Recognition of a Nocardia pentapeptide repeat protein by a helical minibinder

The surface that the binder covered on this Nocardia pentapeptide repeat-containing protein was made almost entirely of loops. It comprised a patch bearing tryptophans, a band of lysines and arginines mixed with small polar and acidic residues, and the C-terminal tail. All structures and outcomes described here were computed, and none was checked by experiment.

Target sequence: MPSWPTDPDARQALARYLNNLPTDPAAPRTTEMLFNGWGLDLGGSDLSGLDLGGAELGEARLTGARLVDTDLYGAWMLSTDLSGADLTGADLGKAQARDCTLRETTLHGARLMKADFATSDFHGADLTGADLRRGTFSDTDFRGASLRGCRVDSASFCGARLGHCAVAGAAGTIDGPVDVGERSPHWLDGAELAAWFAASGAPAVTVRSLH

Starting binder, 94 residues: MSYKELFKEHLGEEKEKALLKEIDKGLKVIKEFKGKPEGIKEAVKLKEELYKKLSKILSKEELEKAKRIVNMDKSSSKEISFIFTFAVNYLSDD

Predicted complex (target, then binder):
Amino acid sequence: MPSWPTDPDARQALARYLNNLPTDPAAPRTTEMLFNGWGLDLGGSDLSGLDLGGAELGEARLTGARLVDTDLYGAWMLSTDLSGADLTGADLGKAQARDCTLRETTLHGARLMKADFATSDFHGADLTGADLRRGTFSDTDFRGASLRGCRVDSASFCGARLGHCAVAGAAGTIDGPVDVGERSPHWLDGAELAAWFAASGAPAVTVRSLH
Amino acid sequence: MSYKELFKEHLGEEKEKALLKEIDKGLKVIKEFKGKPEGIKEAVKLKEELYKKLSKILSKEELEKAKRIVNMDKSSSKEISFIFTFAVNYLSDD
């Protein structure tokens, strides 16, 4: 049995969502059938494996939640607190997740393809093996995070901070500039940024221009 | 170089003007709704219309370039960056 949210409003919202699901899982879902968790405290709950595609999770608290293999495709997650959550294998494709807090979050093998995490805080997060292709991580804080083995083709890292970020084995073409400074800002772009990735164990990362 | 100058350089003056007009419309929508749940649903509908208008003006490659331009220039507001990222990433079929 999954751990339910302890907050009564969050428990009620989740129960109503699950009770309103169509009996045929292939049946199309209307907007009214999507989970509405806006502003709710879902901290510590186990939402693993749920279909939360298109959910409204803006300003929600999901601290310490388990979201393992959860479908969050196209979810609205603006200003959501996911600190310490486990998103291993979650589908965050096309998620709208600006201004999120994802400190110490686990995202092993998560799919963030086309997701918008601009201005989010991934400090200490573990994104090992995640798919970030075509994602937007502009002005995002990855200090102390792991991007080991990430696929980053066509991702924007403009203004991202990568001080103390593990990047070995990451691959793909990205947009910079990126701050790689560990104590104070050290902005790199172009060939210098690509050289930094190569020296950091990610020689398959290239940096594209507007050409 | 500002995002406006980069639009002109990479897309041409006509497309720059059209983009700036649609940016102004998108900013009004974002400001009005401020992230509320009912506002988000309405903002999605209005941004779908914006994407439709932008794709009549710009090719897919030009839209991608416009997104990259606004995300590279620090003078771009968060809202401008959001408008183009949403149009390109969220609303595309891919």

Initially, helix 3 of the binder lay against target W38 and W76, helix 5 ran along target K94, R98 and K114, and helices 1 and 4 met L210 in the target's tail. Each mutant was made from the best design so far, called the template, and compared with it.

The first mutation was K to M at position 74, in a binder loop where the lysine only grazed target W187. The predicted effect was positive, and the mutant became the template. The methionine rested against target S138 and D139. An uncharged, flexible chain probably fitted this spot better than a lysine, whose charge is costly to shield from water.

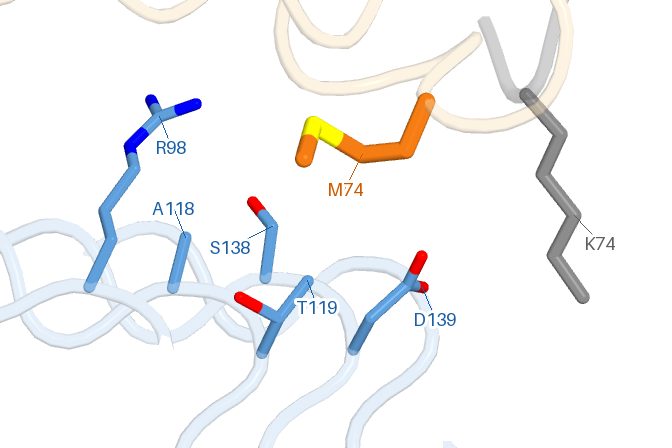
K to M at position 74 near target R98, A118, T119, S138 and D139, with the old binder overlaid on the new pose, the old side chain gray, the new one orange and target residues blue. In every panel, a dashed line is a polar contact in that particular model; the description keeps to bonds found in a majority of the models.

Binder N89, on helix 5, lightly touched target K94, K114, R134 and T136. Changing N to H at position 89 had a strongly negative predicted effect, and the template was kept. No reliable binding arrangement emerged. The ring may have been too bulky for a site surrounded by long, basic side chains.

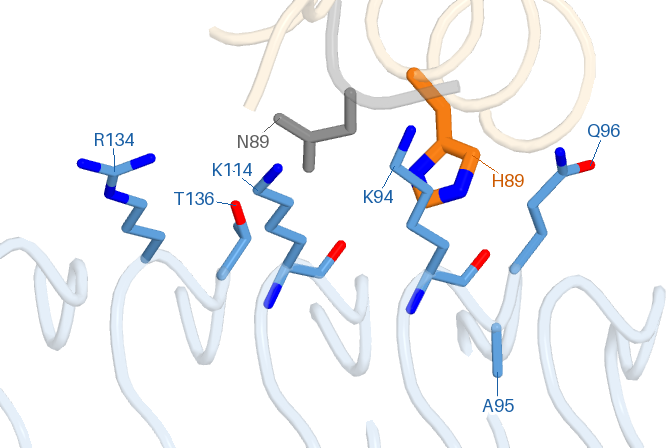
N to H at position 89, with target K94, Q96, K114, R134 and T136.

The mutation N to Q at position 71 lengthened a helix 4 residue that skimmed target R98, T136, S138, S156 and C158. Its predicted effect was negative, so it was dropped. The glutamine hydrogen-bonded to target T136 and lay against S156, but binder L6, H10 and T85 lost their respective contacts with target L210, H211 and D116. The extra length seems to have bought a local bond at the expense of the wider fit.

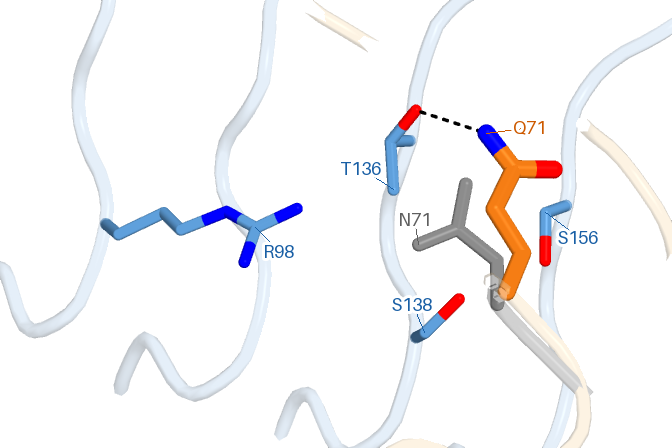
N to Q at position 71, with target R98, T136, S138 and S156.

The next mutant combined H to L at position 10 with E to Q at position 64. Binder H10, on helix 1, lay against target L210 and H211, while binder E64, on helix 4, formed a salt bridge with target R134. Together they had a large negative predicted effect, and neither was retained. The complex could not be modelled with confidence. Loss of the tail contact, the charge or both could have been responsible.

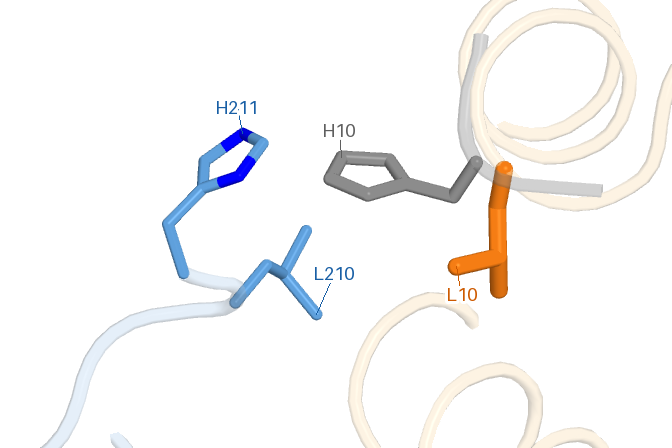
H to L at position 10, overlaid on the template's pose, with target L210 and H211.

A single mutation, E to R at position 64, then reversed the charge that paired with target R134. The predicted effect was strongly negative, leaving the template unchanged. The binder found no dependable placement, plausibly because an attraction had become a repulsion between arginines.

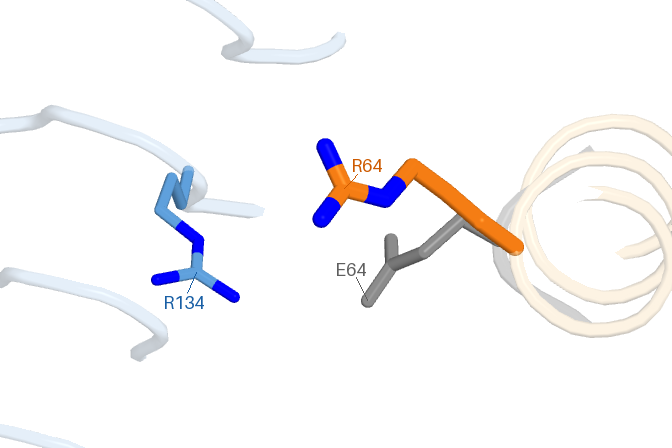
E to R at position 64, overlaid on the template's pose, with target R134.

On helix 3, I to R at position 40 replaced a residue in marginal contact with target E56. Here the predicted effect was positive, and the mutation was carried forward. The arginine made a salt bridge with target E56, hydrogen-bonded to the backbone of G54 and lay against W76. It probably suited the site because it could both reach the acid and cover an aromatic ring.

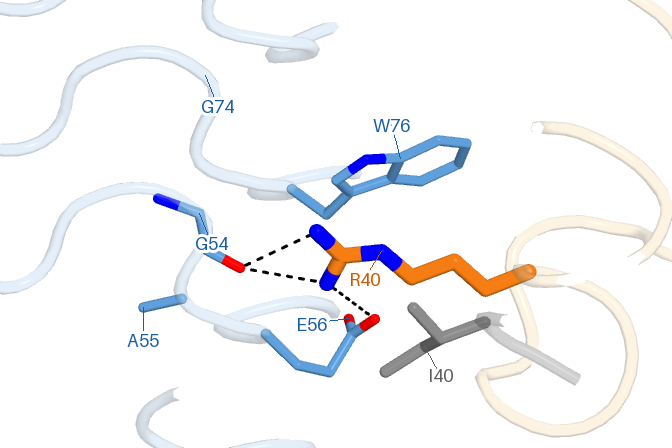
I to R at position 40, with target G54, E56 and W76.

Two helix 5 aromatics were changed together, F to G at position 86 and Y to I at position 90. The phenylalanine had rested on target W76 and Q96, and the tyrosine's backbone had hydrogen-bonded to target K94. The predicted effect was sharply negative, and the mutant was discarded. No convincing complex was obtained. Glycine removes a packing surface and tends to destabilize helices, but the loss of the tyrosine ring may also have contributed.

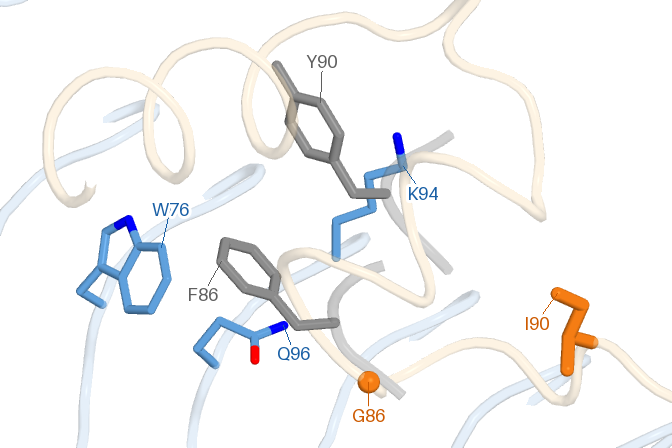
F to G at position 86 and Y to I at position 90, with target W76, K94 and Q96.

Another mutant paired R to W at position 68 with D to E at position 93. From helix 4, the arginine formed a salt bridge with target D175, bonded to the backbone of S209, and touched L210 and the similarly charged R208. The aspartate, in a loop, bonded through its backbone to target K114. A large negative predicted effect ruled the pair out. The binder's placement became uncertain. Tryptophan's inability to reproduce the arginine's polar network is the likelier cause, although the mutations were not separated.

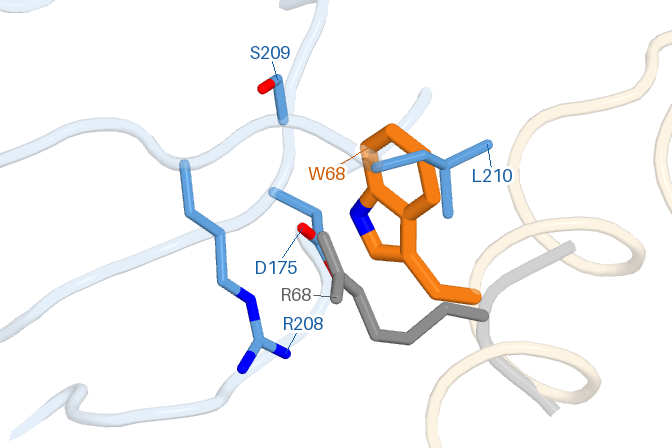
R to W at position 68, overlaid on the template's pose, with target D175, R208, S209 and L210.

The mutations L to V at position 19 and K to P at position 41 came together. The leucine, on helix 2, had no lasting target contact, whereas the lysine, on helix 3, formed a salt bridge with target E32. Their predicted effect was positive, and both entered the template. The proline met target T31, binder E38 settled on target W76 and L78, and binder L6 regained target L210, yet binder R40 lost its contacts with target G54, E56 and W76. Proline may have reshaped the start of helix 3, but this exchange of contacts does not clearly explain the gain or assign it to either mutation.

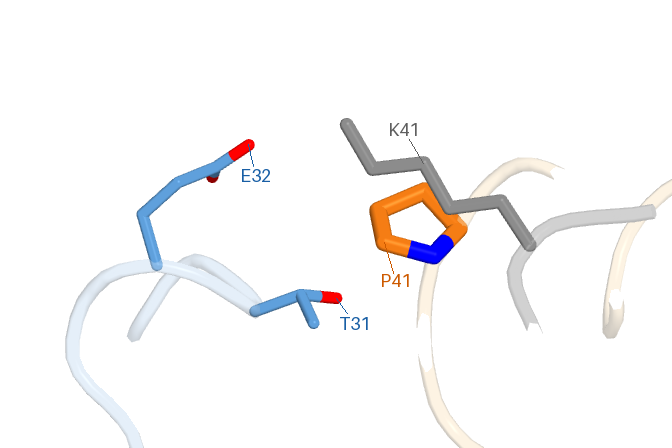
K to P at position 41, with target T31 and E32.

Next came G to A at position 35, a loop residue that brushed target W38, with K to R at position 67, a helix 4 residue that brushed target R134. The predicted effect was negative, and the template stood. The new arginine hydrogen-bonded to target T136 but approached the positive R208. Binder R40 recovered target E56 and W76, and binder E64 paired with target R208, while binder E38 and G39 lost contacts. Charge repulsion or reduced loop flexibility may have outweighed the gains.

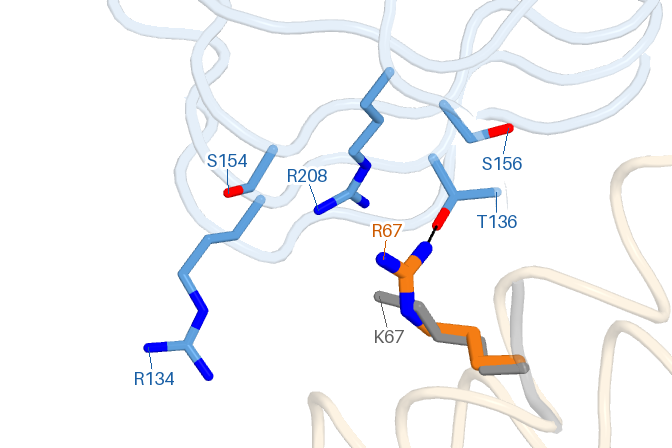
K to R at position 67, with target R134, T136, S156 and R208.

In this template, binder E64 only just reached target R208. For E to L at position 64, the predicted effect was strongly negative, and the glutamate stayed. Leucine made no persistent contact, and nearby binder R68 lost its hold on target D175, S209 and L210. Every mutant lacking this glutamate had fared much worse, suggesting that a negative charge near the target's arginines helped to seat helix 4.

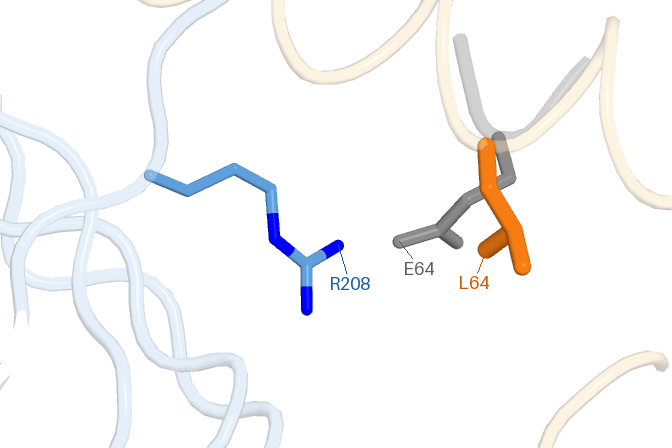
E to L at position 64, with target R208.

The following mutant carried S to T at position 2, a loop residue without stable target contact, and K to M at position 47, where the helix 3 lysine grazed target W76. With a positive predicted effect, it became the template. Neither new side chain engaged the target consistently, but binder R40 returned to target E56 and W76 as binder E38 and G39 let go. The benefit may have been indirect; a similar rearrangement had accompanied an earlier setback, so these contacts alone do not account for it.

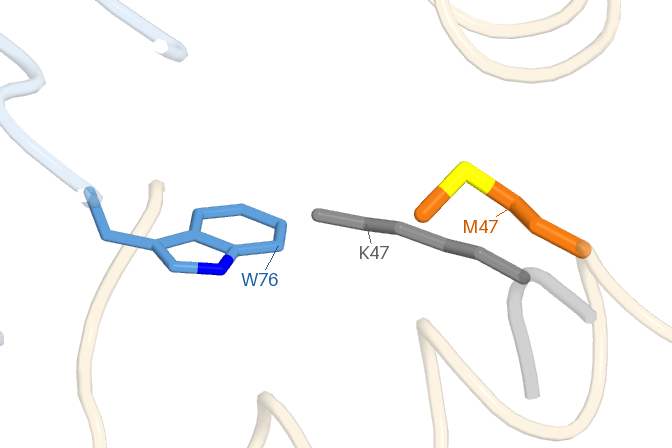
K to M at position 47, with target W76.

The mutations A to M at position 43, on helix 3, and I to V at position 83, on helix 5, altered residues with no regular partner on the target. The predicted effect was neutral, and they were not adopted. The methionine reached target W76, which was perhaps already well enough covered.

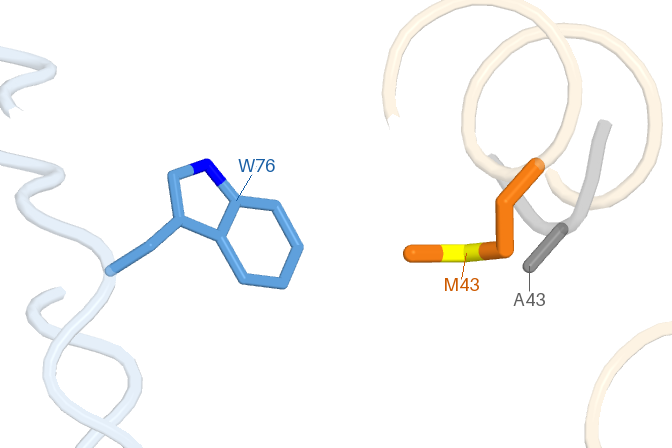
A to M at position 43, with target W76.

Binder K28, on helix 2, made no sustained target contact. Changing K to E at position 28 had a negligible predicted effect, and the template was retained. The glutamate also stayed clear of the target, which probably explains the tolerance, although binder M74 gained a contact with target A118.

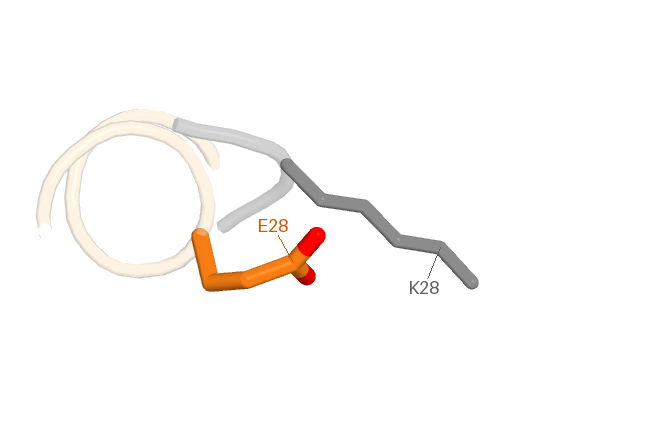
K to E at position 28, with no target residue near enough to draw.

Also on helix 2, E to Q at position 22 was combined with F to Y at position 33. Only the phenylalanine had a steady partner, target W76. The predicted effect was again neutral, and neither was kept. The tyrosine preserved the ring contact, as expected of a conservative replacement, and the glutamine found no partner. Binder R40 gained a bond to the backbone of target G54, while binder M74 slipped off target D139.

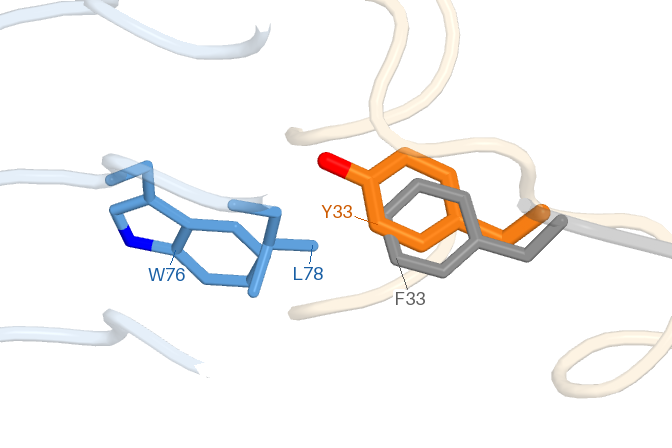
F to Y at position 33, with target W76 and L78.

The best design was therefore the template carrying T2, V19, R40, P41, M47 and M74. Its interface was modelled with confidence and predicted to be far better than the starting one.

Final binder: MTYKELFKEHLGEEKEKAVLKEIDKGLKVIKEFKGKPEGRPEAVKLMEELYKKLSKILSKEELEKAKRIVNMDMSSSKEISFIFTFAVNYLSDD

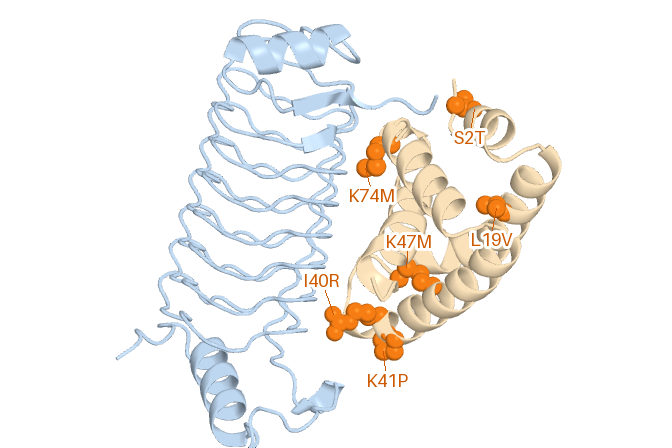
The final complex, with the target pale blue, the binder pale orange and the mutated side chains as orange spheres.

On this target, the predictions favored a binder that covered target W76 with aromatic and aliphatic groups, here F33, V44 and F86, and offered target E56 an arginine from position 40. Along the basic band, they favored a compact asparagine at binder position 89 and a methionine at 74, with binder Y90 against target Q96 and binder D94 paired with target K114 and R134. At the tail, binder L6, H10, I69 and M72 gathered around target L210, and binder R68 paired with target D175, apparently supported by an acid at position 64. The predictions argued against removing that acid or enlarging the asparagines at positions 71 and 89, even where their contacts looked slight. On the weaker evidence of paired mutations, they also discouraged replacing binder H10, R68, F86 or Y90, or placing an arginine at position 67 beside target R208.